Student: What surface of the target does this minibinder cover?

Tutor: It covers two helical stretches of Stage III sporulation protein AG from Blautia, where leucines, alanines and a phenylalanine lie among glutamates and glutamines. The structures we discuss are modeled, and every effect on binding is an estimate, untested by experiment.

Student: The target sequence is: MQSPETEGSGEKQQLERELEELLRQVEGIGEIRVMLTLEEENNSIYASESGGTKVAGVLIAAQGADDLTVVQNIQEAVQALFQVEAHKIKVMKMK

The 76-residue starting binder is: SPLFLSPDEIIEVMKKNGIPEEDYKIILFLARRLRLAYEEGNEKRMEKIQKLVKKIFPDISDEILREIFGKVFFNQ

This is the structural model for those sequences.
Amino acid sequence: MQSPETEGSGEKQQLERELEELLRQVEGIGEIRVMLTLEEENNSIYASESGGTKVAGVLIAAQGADDLTVVQNIQEAVQALFQVEAHKIKVMKMK
Amino acid sequence: SPLFLSPDEIIEVMKKNGIPEEDYKIILFLARRLRLAYEEGNEKRMEKIQKLVKKIFPDISDEILREIFGKVFFNQ
Repeated sequence: MQSPETEGSGEKQQLERELEELLRQVEGIGEIRVMLTLEEENNSIYASESGGTKVAGVLIAAQGADDLTVVQNIQEAVQALFQVEAHKIKVMKMK
Repeated sequence: SPLFLSPDEIIEVMKKNGIPEEDYKIILFLARRLRLAYEEGNEKRMEKIQKLVKKIFPDISDEILREIFGKVFFNQ
């Protein structure tokens, strides 16, 4: 059952909230905002029923991201969770 | 039986083992990501996600983690 307001942006928002909720549990991170850029692999040579929403980029603003260890931990978590290349992940300090 | 529990089965394991409900969404999300890495055959990503789980939930025993996440959780 779908609501008329969940047209694909709902999947992006769900992933963003799930990642925010997970990262908020990491010590050293205060407020956090995640923005994902998605890439759809519809009926491409790679999209044979694999459930195909792919994360093309990640932008994170987090309180605590002036600590290099916190930044590295965020980057490592995002790479593991989404199989996104390191240069597609941007972590910025949030005031 | 399948290598992985359904989301409802995972919830029952978490409930039985006293895991706080506030952790359910995060654990289900991690289980989904670990299963995807397994289905891709990406052993490096499987290892990284396992380490992430232990880092976030250091107080959940390995036995419970294996029950939740499946046998893809390998001892070292």

Each step alters the parent sequence, the best design so far. What happens with Ile26→Pro in the binder's second helix?

Tutor: Predicted binding is much stronger, and the change is kept. Ile26 lies against target Glu21, Leu22 and Gln25, whereas proline touches only Leu22 here. The compact ring may fit better or influence the helix's shape, but the contacts alone don't explain the gain.

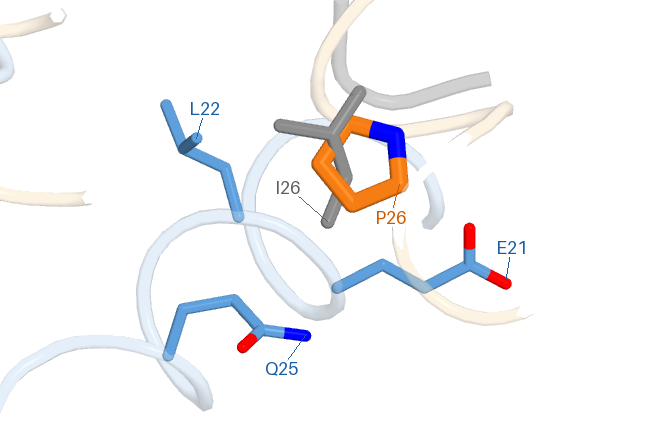
Ile26→Pro beside target Glu21, Leu22 and Gln25, with the old side chain gray, the new one orange and target residues blue. Throughout, dashed lines are the polar contacts of just the one model drawn; the description keeps to bonds found in a majority of the models.

Student: What about Arg45→Gln with Val53→Ile, both in the third helix?

Tutor: The pair is superior by the score and joins the parent sequence. Like arginine, Gln45 hydrogen-bonds to the backbone of target Ala80 and rests against target Gln83, but it also bonds to the target's Leu81 backbone. Binder Asn42 gains a hydrogen bond to Gln83 too. Neither residue at position 53 touches the target consistently, though this step cannot apportion the credit.

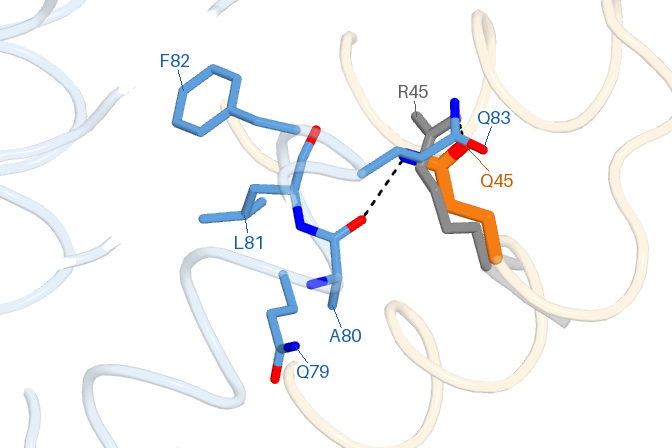
Arg45→Gln with target Ala80, Leu81 and Gln83.

Student: And Arg33→Gln in the second helix?

Tutor: Predicted binding is far weaker, so arginine stays. Arg33 hydrogen-bonds to the backbone of target Leu81 and lies against both that residue and target Phe82. Glutamine retains only the packing with Leu81, probably because it lacks the reach.

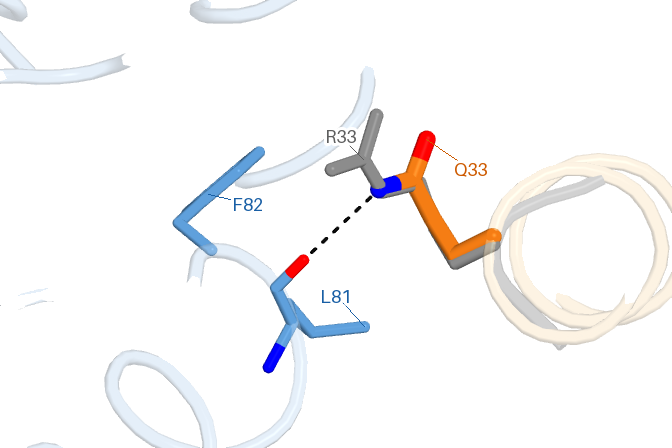
Arg33→Gln beside target Leu81 and Phe82.

Student: How does Phe29→Ile, one turn earlier, fare?

Tutor: By the score it is far inferior, and it is dropped. The phenyl ring spans target Glu18, Leu22 and Leu81, while isoleucine reaches only Glu18. Binder Gln45 also loses its bond to the Leu81 backbone. A short, branched side chain seems unable to bridge the two target helices.

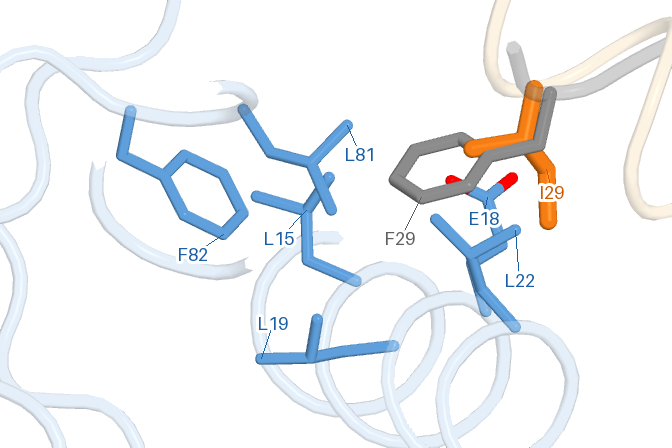
Phe29→Ile with target Glu18, Leu22, Leu81 and their neighbors.

Student: Suppose Leu30→Phe in the second helix comes with Leu52→Phe in the third?

Tutor: That design is far inferior by the score, so both leucines remain. In the parent sequence, Leu30 meets target Leu22, and Leu52 meets target Ala77 and Leu81. The variant cannot be placed reliably on the target. Crowding is plausible, but neither change can be singled out.

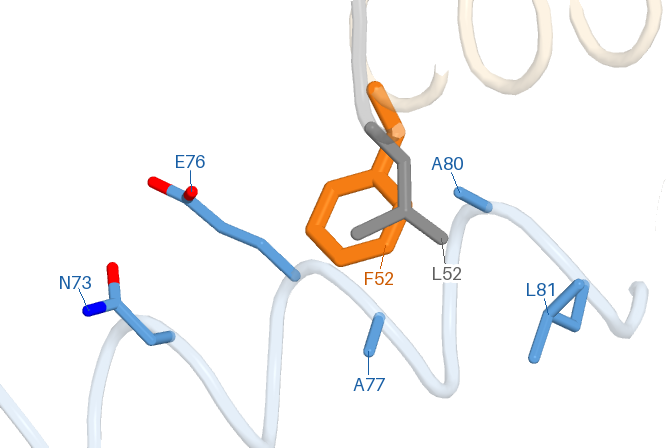
Leu52→Phe near target Ala77, Ala80 and Leu81.

Student: What does Leu52→Asn do alone?

Tutor: It makes predicted binding much weaker and is discarded. Asparagine still touches target Ala77 but loses target Leu81, and binder Ile56 loses contact with target Gln25. A small polar amide is probably a poor partner for this hydrophobic patch.

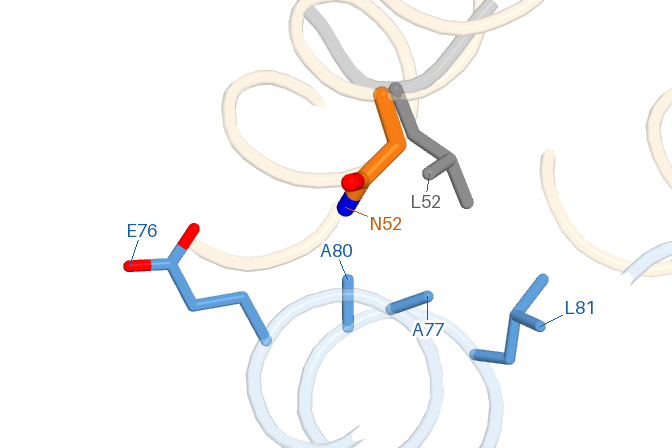
Leu52→Asn with target Glu76, Ala77, Ala80 and Leu81.

Student: And Glu40→Asn in the second helix?

Tutor: The two designs are about level by the score, so the parent sequence stands. Glu40 only grazes target Gln83, and asparagine makes no lasting contact, suggesting that this charge contributes little.

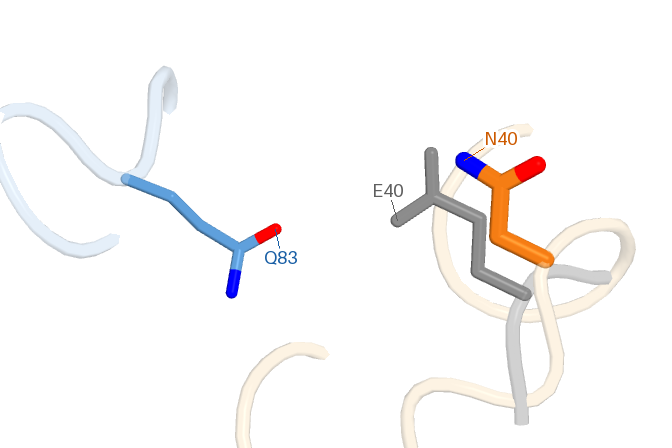
Glu40→Asn and target Gln83.

Student: What comes of Phe29→Leu?

Tutor: Much weaker predicted binding, so phenylalanine is retained. Like isoleucine, leucine keeps target Glu18 but misses target Leu22 and Leu81. Being hydrophobic apparently isn't enough without the ring's length and flat face.

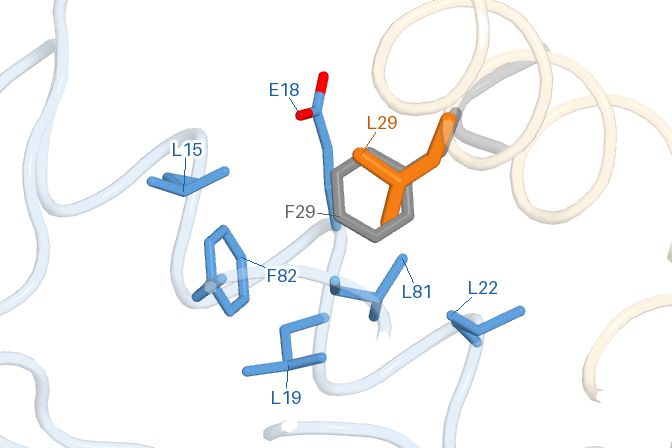
Phe29→Leu near target Glu18, Leu22 and Leu81.

Student: How about Leu52→Trp?

Tutor: It is far inferior by the score and is set aside. Where leucine sits against target Ala77 and Leu81, tryptophan yields no trustworthy bound arrangement, so there are no new contacts to interpret. The indole may simply be too bulky for the space.

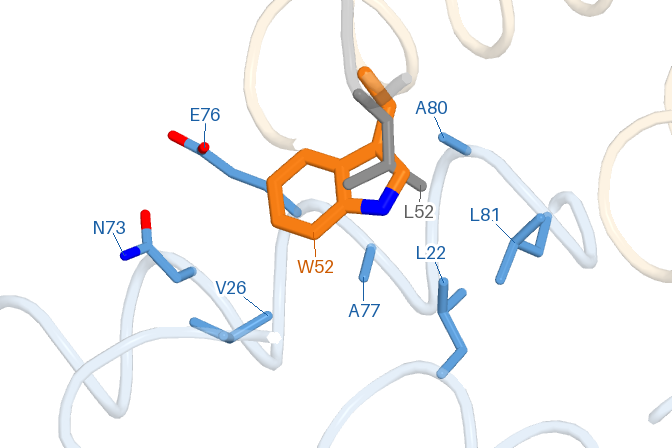
Leu52→Trp among target residues including Leu22, Ala77 and Leu81.

Student: What happens with Lys48→Gln in the third helix?

Tutor: Predicted binding is stronger, and Gln48 is carried forward. It preserves lysine's contact with target Ala80 and adds a hydrogen bond to target Gln83, while binder Asn42 loses its own bond to that residue. An amide can both donate and accept hydrogen bonds, which may suit it to pairing with the target's glutamine.

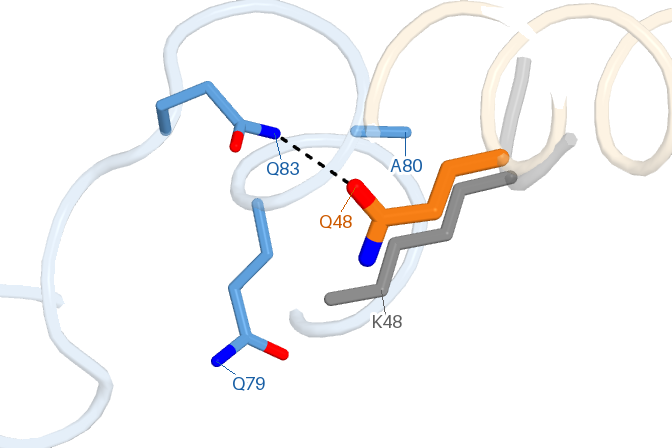
Lys48→Gln beside target Gln79, Ala80 and Gln83.

Student: And Glu22→Asp in the binder's second helix?

Tutor: Predicted binding is essentially unchanged, and the change isn't adopted. Either acid merely brushes target Gln25, so shortening the side chain while keeping its charge probably disturbs little.

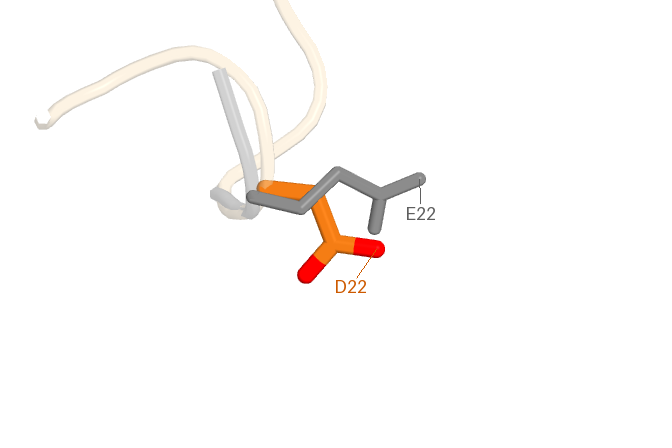
Glu22→Asp on the binder, with no target residue near enough to draw.

Student: What if Phe29→Leu is combined with Gln45→Ala?

Tutor: The combination is far inferior by the score and isn't kept. Leu29 touches target Glu18 and Leu22 but loses target Leu81. Ala45 still meets target Gln83 but has no amide to bond with the target's Ala80 and Leu81 backbone. Binder Gln48 loses its bond to Gln83, while binder Pro26 gains contact with target Glu21. Since Leu29 alone is already very costly, alanine's share is unclear.

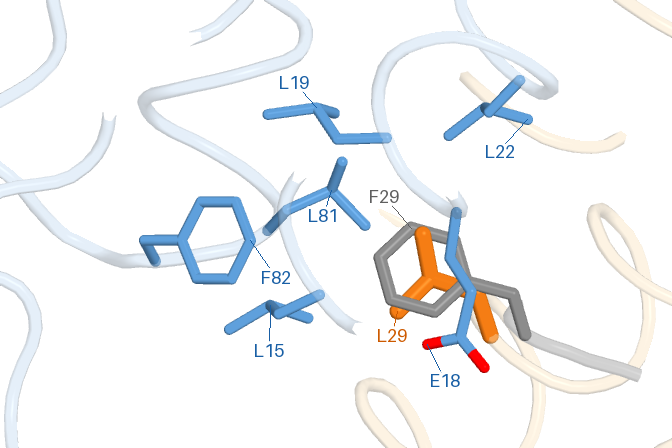
Phe29→Leu from the paired change, with target Glu18, Leu22 and Leu81.

Student: How does Arg32→Leu in the second helix turn out?

Tutor: Predicted binding is weaker, so Arg32 remains. Arginine forms a salt bridge with target Glu18, whereas the uncharged leucine finds no stable contact with the target.

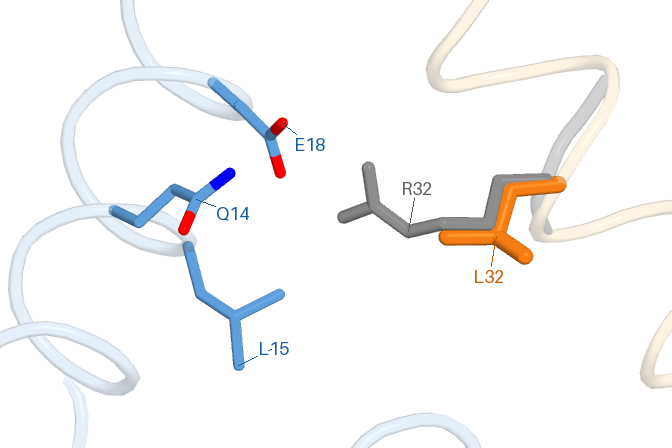
Arg32→Leu near target Gln14, Leu15 and Glu18.

Student: And Arg32→Ile?

Tutor: That too is inferior by the score and is dropped. The salt bridge to target Glu18 again disappears with nothing in its place. Together, these steps suggest that the position benefits from a long, positively charged side chain.

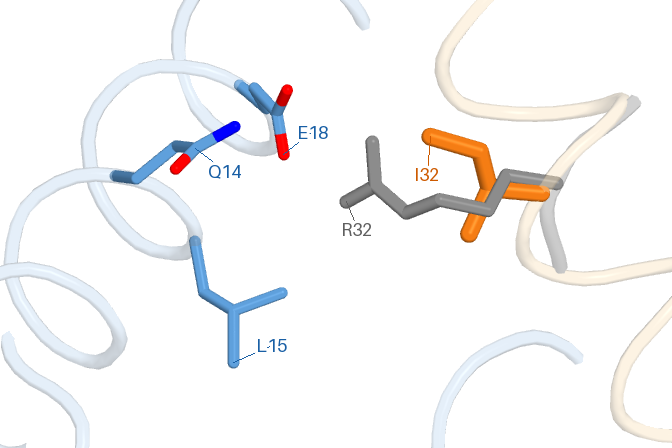
Arg32→Ile near target Gln14, Leu15 and Glu18.

Student: What does Phe29→Trp do?

Tutor: It leaves predicted binding far weaker, and phenylalanine stays. Tryptophan keeps target Glu18, Leu22 and Leu81, adds target Leu15 and Phe82, and hydrogen-bonds to Glu18. However, its binder neighbors lose their target partners: Pro26 loses Leu22, Arg32 its salt bridge with Glu18, and Arg33 its contact with Phe82. The larger ring seems to gain contacts at the expense of the surrounding interface.

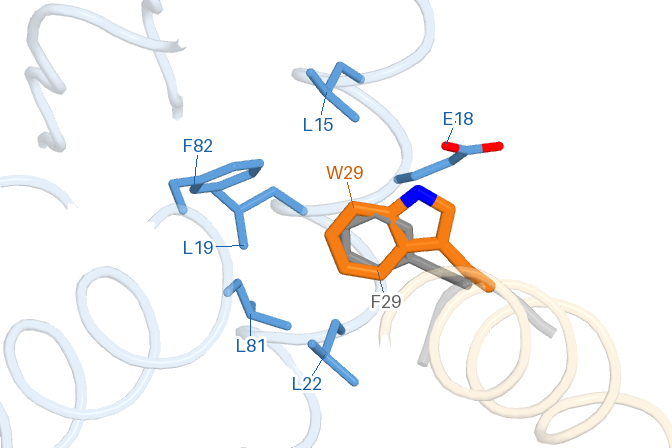
Phe29→Trp with target Leu15, Glu18, Leu22, Leu81 and Phe82.

Student: What about Lys25→Leu in the binder's second helix?

Tutor: The variant is inferior by the score, so lysine is retained. Lys25 lies against target Glu21, which leucine hardly reaches, although binder Pro26 picks up that contact. A positive charge near the glutamate may help even without a salt bridge.

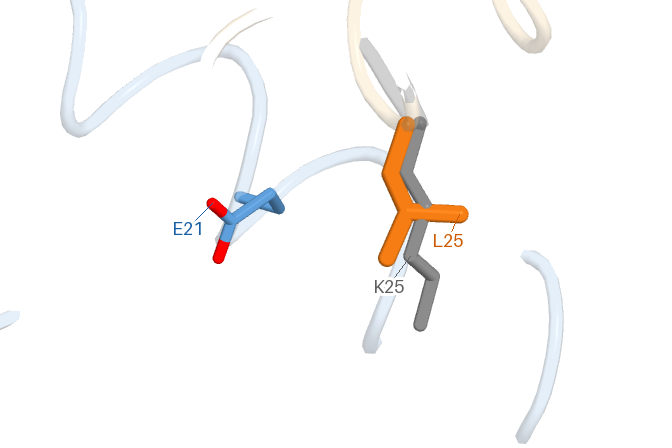
Lys25→Leu beside target Glu21.

Student: And Phe29→Trp together with Leu30→Gln?

Tutor: Predicted binding is much weaker, and the parent sequence holds. Phe29 and Leu30 both rest on target Leu22, but their replacements give no dependable placement. Trp29 alone is already very costly yet still has a defined position on the target, so a polar residue at position 30 may disrupt the patch further.

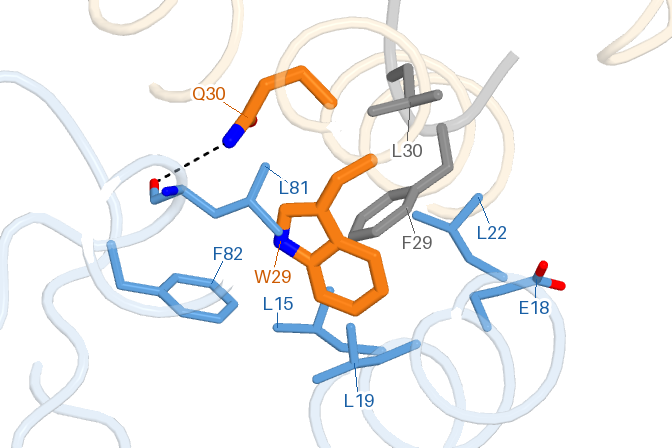
Phe29→Trp and Leu30→Gln near target Glu18, Leu22 and Leu81.

Student: Which design is best overall?

Tutor: The one carrying Ile26→Pro, Arg45→Gln, Lys48→Gln and Val53→Ile. It is far superior to the start by the score, and its interface is confidently predicted. Its sequence is: SPLFLSPDEIIEVMKKNGIPEEDYKPILFLARRLRLAYEEGNEKQMEQIQKLIKKIFPDISDEILREIFGKVFFNQ

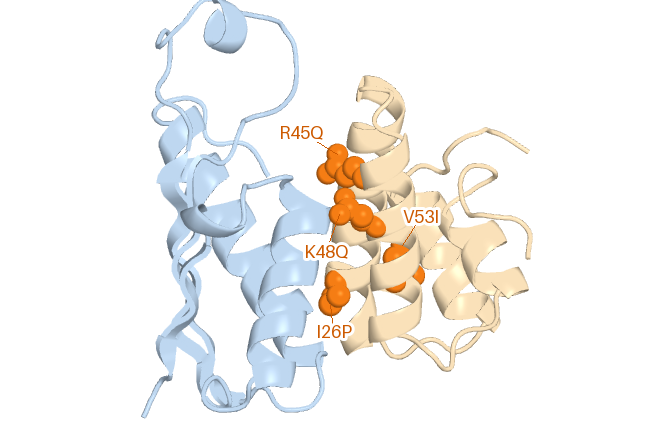
The final complex, with the target pale blue, the binder pale orange and side chains that differ from the start as orange spheres.

Student: So what does this target want from a binder?

Tutor: The predictions favor closely fitted nonpolar side chains over target Leu22 and Leu81. On the binder, that means proline rather than isoleucine at 26, phenylalanine at 29 to span both target helices, and leucine at 52. Binder Leu30, Ile49 and Ile56 complete the packing, though none is changed on its own.

Around that center, they favor polar partners: binder Lys25 beside target Glu21, binder Arg32 paired with target Glu18, and binder Arg33 reaching the target's Leu81 backbone. Binder Gln48 bonds to target Gln83, and binder Gln45, whose gain comes jointly with Ile53, bonds to the target's Ala80 and Leu81 backbone.

They argue against isoleucine, leucine or tryptophan at binder position 29, asparagine or tryptophan at 52, glutamine at 33, and trading the positive charges at 25 and 32 for aliphatic side chains.